Substitutions in a nanobody against a Bacteroides thetaiotaomicron nuclease

The nanobody covers a surface of the putative pre-16S rRNA nuclease of Bacteroides thetaiotaomicron where helices, strands and loops meet, mixing hydrophobic side chains with amides and acidic groups. All structures and binding outcomes here are computational estimates, and none has been measured.

Target sequence: MSRIVAIDYGRKRTGIAVSDTLQLIANGLTTVPTHELLNFIGGYVAKEPVERIIIGLPKQMNNEASENMKNIEPFVRSLKKRFPELPVEYVDERFTSVLAHRTMLEAGLKKKDRQNKALVDEISATIILQTYLESKRF

Starting nanobody: QVQLQESGGGLVQAGGSLRLSCTTSGFTYRPNYYSWFRQAPGEEREFVGRIDSIFDKTRYADSVKGRFTISRDNAKNTFYLQMNSLKTEDTAVYYCAAATIFEIRYYWGQGTQVTVSS

Predicted complex (target, then binder):
């Protein structure tokens, strides 16, 4: 087994989480400007053992969701071209914001920190990854 | 800095019960994952169970389901492993572990011996 990377793709900012090599827990890694995302993932995958990338996918379309889909597909094509043996999987991200808020409260984050958009993006990516790990059951 | 300390290990007869405690200190943010592992002589460390604050779920290894229960007490910075209907194959050193969503690492306790006699 090796690491799984989760991406909470956003128009301007993208949250990134990673698992441990035993795929037991998910942790936030960072938030990057979305235009830097391909280079960041490429660098990470070159240095760390990664077996799969998962990307949160909105279930319902609206103007912002349509815009994200237009950007997500080219990103995934570029990633597969650069790493053709690295699986990329879409996963449901419904309820991620509610779980992220609750997770921050349980951890004891103050109101100021809970309003930090970059931190929220990391936690959202973490929840996406933890949901995936629980569904794969090992 | 960050410290985890197990207590409550010992000798118990098969069919008996034992409760382990793990006290945590030194975390900047409260852990989101609270886990127990065990290691028998000559074997690899194995997962026993976890409770998390993300989904408010518990998960157990198949070998202990229905017999072991994990709980936590945030006011005391302590989490527990209640072990019932103990078997000789439960004999091991038990380790507590905790992690936050902000760091890619477990923090580990030193281990406590549990010995189940027939």
């Amino acid at each position: 087994m090796s690491r799984i990377v989760a991406i909470d793709y956003g128009r301007k900012r993208t949250g990134i989480a990673v698992s441990d090599t035993l795929q037991l827990i998910a942790n936030g890694l960072t938030t990057v400007p979305t235009h830097e995302l391909l280079n960041f993932i490429g660098g990470y995958v070159a240095k760390e053992p990664v077996e799969r990338i998962i990307i949160g996918l909105p279930k319902q379309m609206n103007n912002e969701a349509s815009e994200n889909m237009k950007n997500i597909e080219p990103f995934v094509r570029s990633l597969k071209k650069r790493f053709p043996e690295l699986p990329v999987e879409y996963v449901d991200e419904r309820f991620t914001s509610v779980l992220a808020h609750r997770t921050m409260l349980e951890a004891g984050l103050k109101k100021k920190d809970r309003q930090n958009k970059a931190l929220v993006d990391e936690i959202s990516a973490t929840i996406i990854l933890q949901t995936y790990l629980e569904s794969k059951r090992f | 800095q960050v410290q985890l300390q197990e207590s409550g290990g010992g000798l118990v007869q098969a069919g008996g019960s034992l409760r382990l405690s793990c006290t945590t200190s030194g975390f900047t943010y409260r852990p989101n994952y609270y886990s127990w592992f065990r290691q028998a002589p000559g074997e690899e460390r194995e997962f026993v169970g976890r409770i998390d604050s993300i989904f408010d779920k518990t998960r157990y290894a198949d070998s202990v389901k229905g017999r072991f229960t994990i709980s936590r007490d945030n006011a005391k910075n302590t989490f527990y492993l209640q072990m019932n209907s103990l078997k000789t194959e439960d004999t091991a050193v038990y380790y507590c572990a905790a992690a936050t969503i902000f760091e890619i690492r477990y923090y580990w306790g030193q281990g406590t011996q549990v010995t189940v006699s027939s």

Numbering is sequential along each chain, not by an antibody scheme. Each mutant is compared with the parent sequence, meaning the best design up to that point.

With lysine in place of Ser53 in the binder's CDR2, predicted affinity holds steady. Lysine keeps serine's contact with target Glu106 and adds a salt bridge to it, but binder Tyr33 loses hydrogen bonds to target Ala26 and Gln130, which may cancel the benefit. The substitution is not kept.

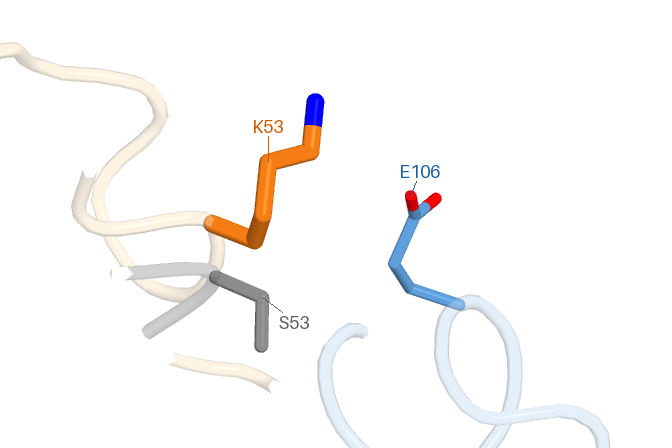
Lysine in place of Ser53 beside target Glu106, with the old side chain gray, the new one orange and the target blue. Dashes in these pictures mark polar contacts in a single prediction; some don't hold up in repeat predictions, and the text doesn't count them.

One would expect the mutant with serine in place of Tyr29 in CDR1, and asparagine in place of both Asp52 and Asp56 in CDR2, to bind about as tightly as the parent sequence. Asn52 turns a like-charge encounter with target Glu134 into a hydrogen bond. However, Asn56 gives up a salt bridge to target Arg102, and Ser29 hardly reaches target Ala107 and Leu109, where tyrosine rested. These effects may balance, and the parent sequence stays.

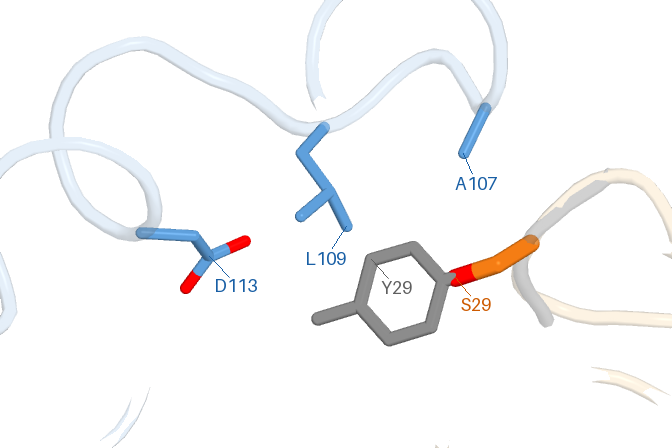
Serine in place of Tyr29, with target Ala107, Leu109 and Asp113.

For asparagine in place of both Asp52 and Asp56, together with isoleucine in place of Ser53, the prediction is greatly improved binding. Asn52 hydrogen-bonds to target Gln130 and Glu134, whereas Ile53 only grazes target Glu106 and Asn56 has no stable contact. Relief of charge repulsion at position 52 is a plausible cause, though no substitution is tested alone. All three are carried forward.

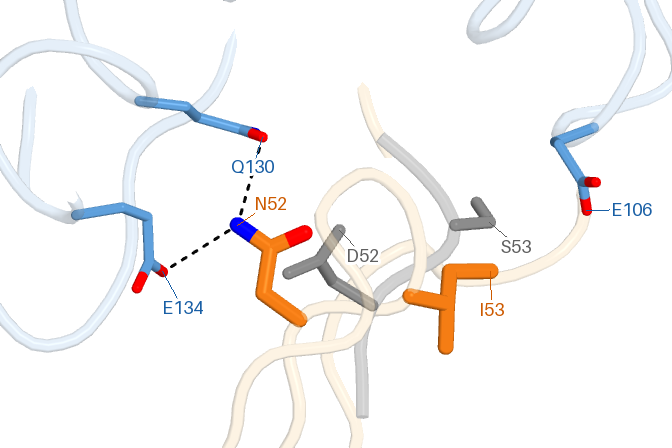
Asparagine in place of Asp52 and isoleucine in place of Ser53, with target Glu106, Gln130 and Glu134.

According to the prediction, the mutant with proline in place of Asn32 in CDR1 binds far worse than the parent sequence. The hydrogen bond from Asn32 to target Asn27 disappears, and proline merely brushes target Gln130. Proline cannot donate a hydrogen bond and may also distort the loop. Asn32 stays.

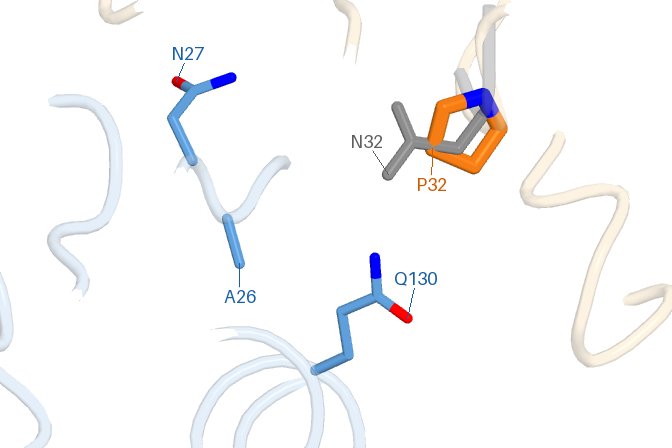
Proline in place of Asn32, with target Ala26, Asn27 and Gln130.

For aspartate in place of Glu103 in CDR3, the predicted outcome is a gain of affinity. Both residues hydrogen-bond to target Asn27 through their backbone, so the contacts do not explain the advantage of the shorter side chain. Asp103 joins the parent sequence.

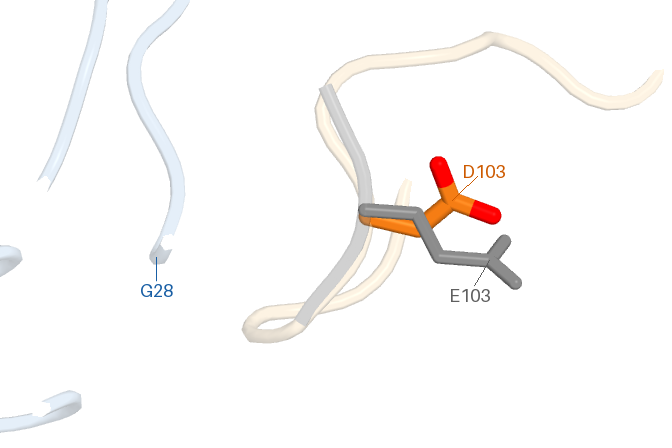
Aspartate in place of Glu103, with target Gly28.

With asparagine in place of Phe55 in CDR2, modelled binding suffers badly. The phenyl ring lies against the target's helical residues Leu99, Gln130, Thr131 and Glu134, while asparagine offers only a hydrogen bond to Glu134. That bond apparently cannot replace such broad packing, and Phe55 is retained.

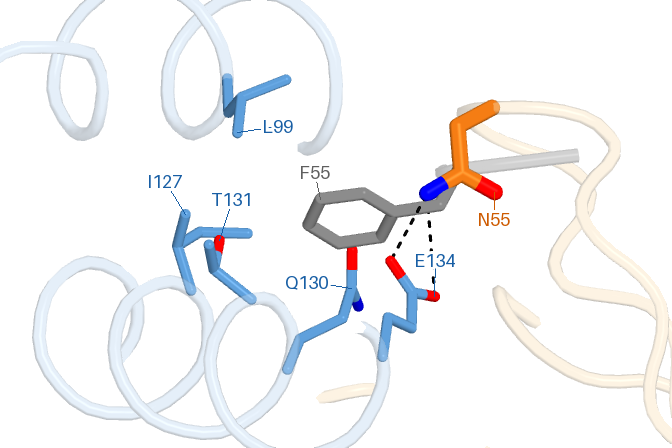
Asparagine in place of Phe55, with target Leu99, Gln130, Thr131 and Glu134.

With tyrosine in place of Asn32, predicted affinity declines sharply. Tyrosine still hydrogen-bonds to target Asn27 and adds contacts with target Ala26, Thr126 and Gln130. Yet binder Arg30 and Tyr33 lose hydrogen bonds to the target backbone, suggesting that the bulky ring displaces its CDR1 neighbours. The mutant is dropped.

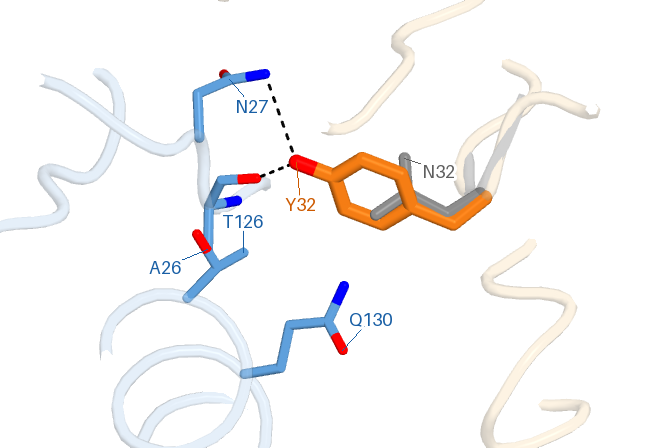
Tyrosine in place of Asn32, with target Ala26, Asn27, Thr126 and Gln130.

One would expect serine in place of Tyr29, this time alone, to weaken binding greatly. Tyrosine leans on target Leu109 and hydrogen-bonds to target Asp113, and serine seems too short to do either well. A similar cost may have masked a benefit in the earlier triple mutant containing Ser29. Tyr29 remains.

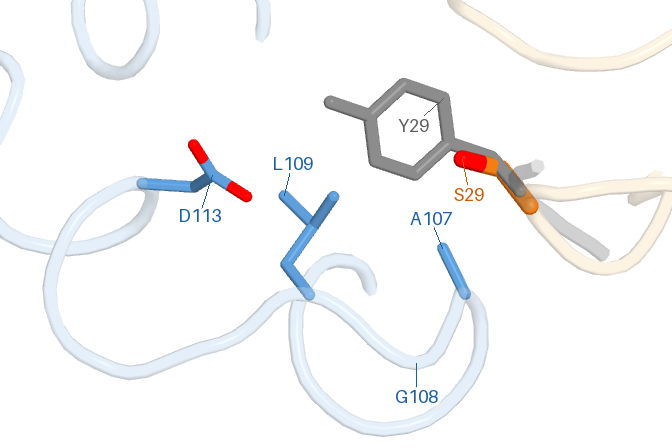
Serine in place of Tyr29, with target Ala107, Gly108, Leu109 and Asp113.

For methionine in place of Tyr29, lysine in place of Arg59 in CDR2 and leucine in place of Asp103, the computed result is much poorer binding. In the parent sequence, Arg59 hydrogen-bonds to the target backbone at Leu133 and Lys136 and rests against target Phe138. The mutant cannot be placed reliably on the target, so its contacts are unknown and no single substitution can be blamed. None is kept.

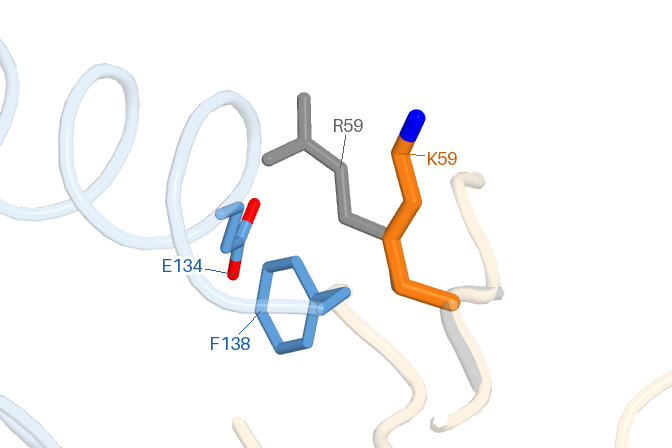
Lysine in place of Arg59, with target Glu134 and Phe138 and the old binder laid onto the new pose.

According to the prediction, the mutant with histidine in place of Phe55 binds much as the parent sequence does. Histidine loses target Leu99 but still lies against target Gln130, Thr131 and Glu134, adding a hydrogen bond to Gln130. A flat ring, even a polar one, appears to suit this patch. The parent sequence is unchanged.

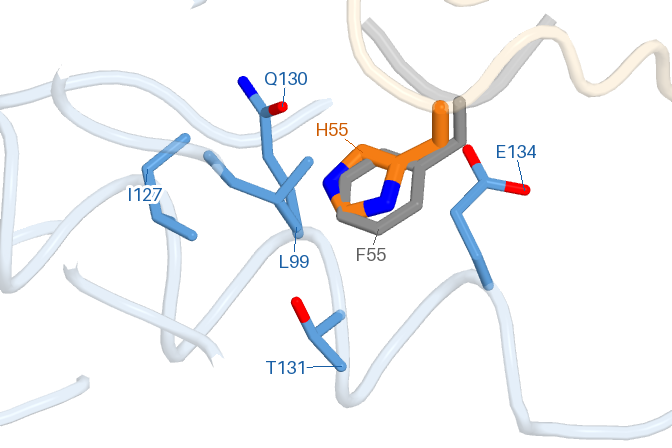
Histidine in place of Phe55, with target Leu99, Gln130, Thr131 and Glu134.

For serine in place of Phe55, the predicted outcome is a large loss of affinity. Like asparagine, serine trades the ring's packing for a hydrogen bond to target Glu134, and binder Asn32 and Tyr33 lose their bonds to target Asn27 and Ala26. This supports the inference that a ring matters here, and Phe55 stays.

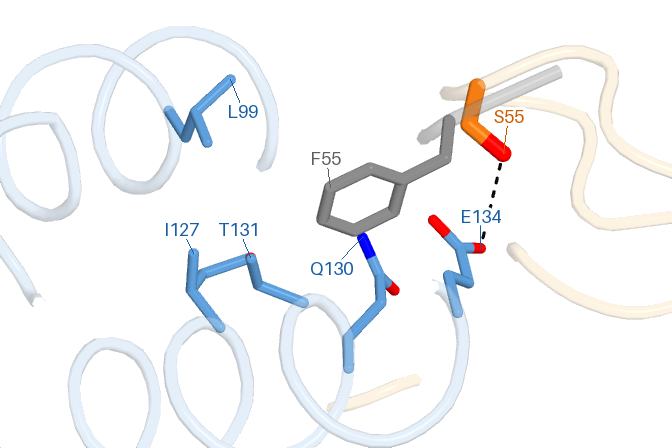
Serine in place of Phe55, with target Leu99, Gln130, Thr131 and Glu134.

With serine in place of Asn52, modelled binding suffers greatly. The asparagine amide hydrogen-bonds to target Gln130 and Glu134, which serine scarcely reaches. Being uncharged is therefore probably not enough at this position, and Asn52 is retained.

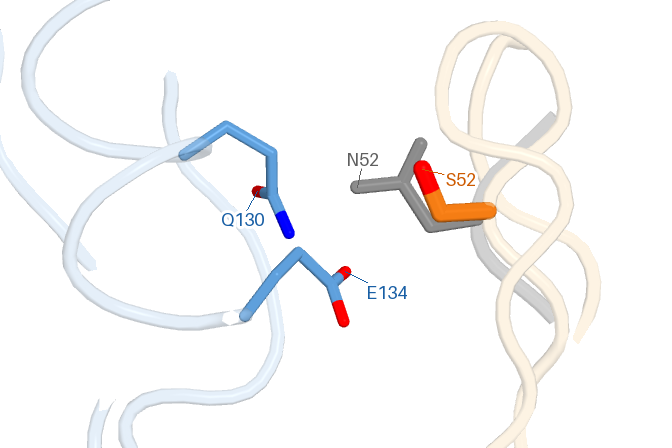
Serine in place of Asn52, with target Gln130 and Glu134.

With serine in place of Ala99 in CDR3, predicted affinity improves. Either residue makes only glancing contact with target Ile25 and Asn27. Binder Tyr29 gains packing against target Ala107, but the contacts give no clear reason for the result. Ser99 is carried forward.

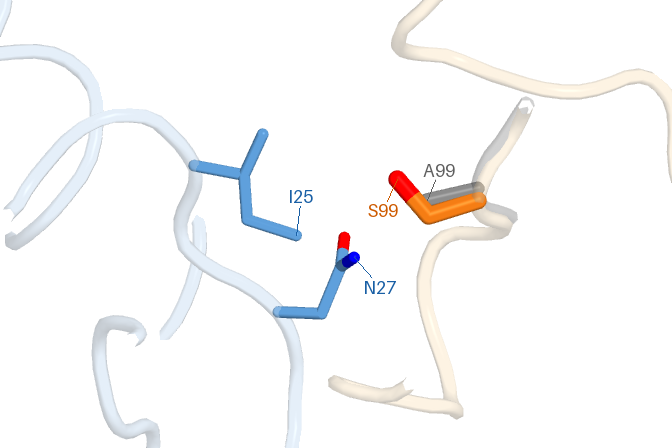
Serine in place of Ala99, with target Ile25 and Asn27.

One would expect the mutant with valine in place of Tyr29 to bind about as tightly as the parent sequence. Valine forgoes the hydrogen bond to target Asp113 but, unlike serine, stays packed against target Ala107 and Leu109. Hydrophobic contact thus seems to be this position's main contribution. The substitution is not adopted.

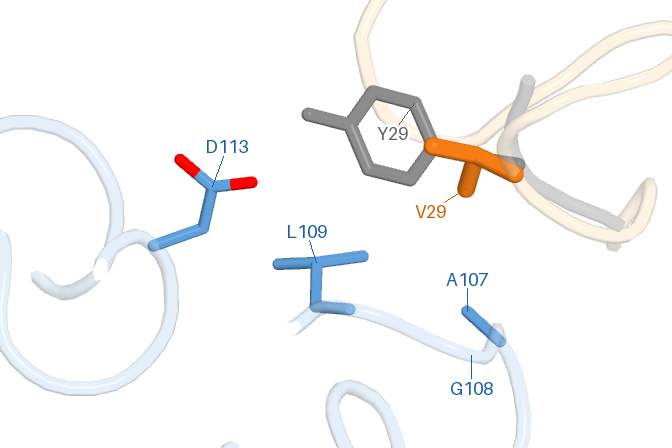
Valine in place of Tyr29, with target Ala107, Gly108, Leu109 and Asp113.

For serine in place of Tyr29, leucine in place of Lys57 in CDR2 and phenylalanine in place of Ile101 in CDR3, the prediction is much poorer binding. Leu57 keeps lysine's contact with target Glu134. Phe101 preserves the backbone hydrogen bond to target Gly28 and the packing against target Thr103 and Thr126, and also reaches Ile127. Ser29 again loses tyrosine's contacts and is a likely contributor, although the other substitutions are not tested separately. None is kept.

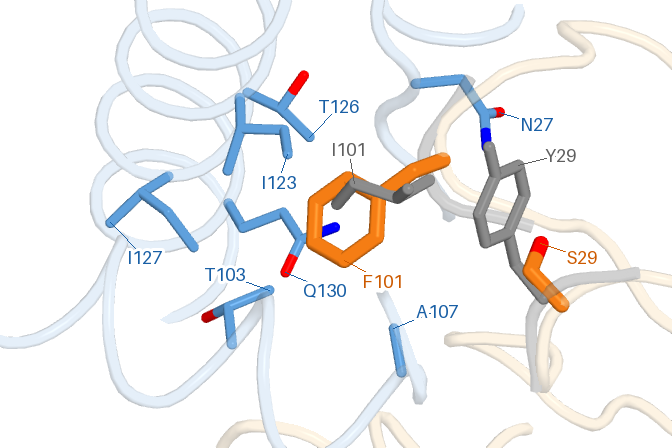
Phenylalanine in place of Ile101 and serine in place of Tyr29, with target residues including Thr103, Ala107, Thr126 and Ile127.

The best design overall carries Asn52, Ile53, Asn56, Ser99 and Asp103. It is predicted to bind far better than the starting nanobody, and its interface is modelled with confidence.

Final sequence: QVQLQESGGGLVQAGGSLRLSCTTSGFTYRPNYYSWFRQAPGEEREFVGRINIIFNKTRYADSVKGRFTISRDNAKNTFYLQMNSLKTEDTAVYYCAASTIFDIRYYWGQGTQVTVSS

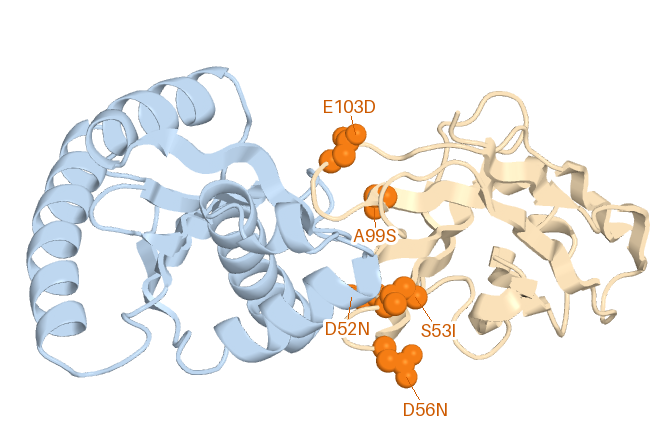
The final complex, with the target pale blue, the binder pale orange and side chains that differ from the start as orange spheres.

Against the target helix bearing Gln130 and Glu134, the predictions favor a neutral amide at binder position 52 and a ring, phenylalanine or histidine, at 55. In CDR1 they favor tyrosine or valine at 29 to cover target Ala107 and Leu109, and asparagine at 32 beside target Asn27. CDR3 holds the target strand at Asn27 and Gly28 through backbone hydrogen bonds, while binder Ile101, Phe102 and Ile104 supply hydrophobic packing. Serine at 99 and aspartate at 103 are also favored, for reasons that remain unclear. The predictions argue against serine at 29, 52 or 55, asparagine at 55, proline or tyrosine at 32, and probably an acidic residue at 52 facing target Glu134.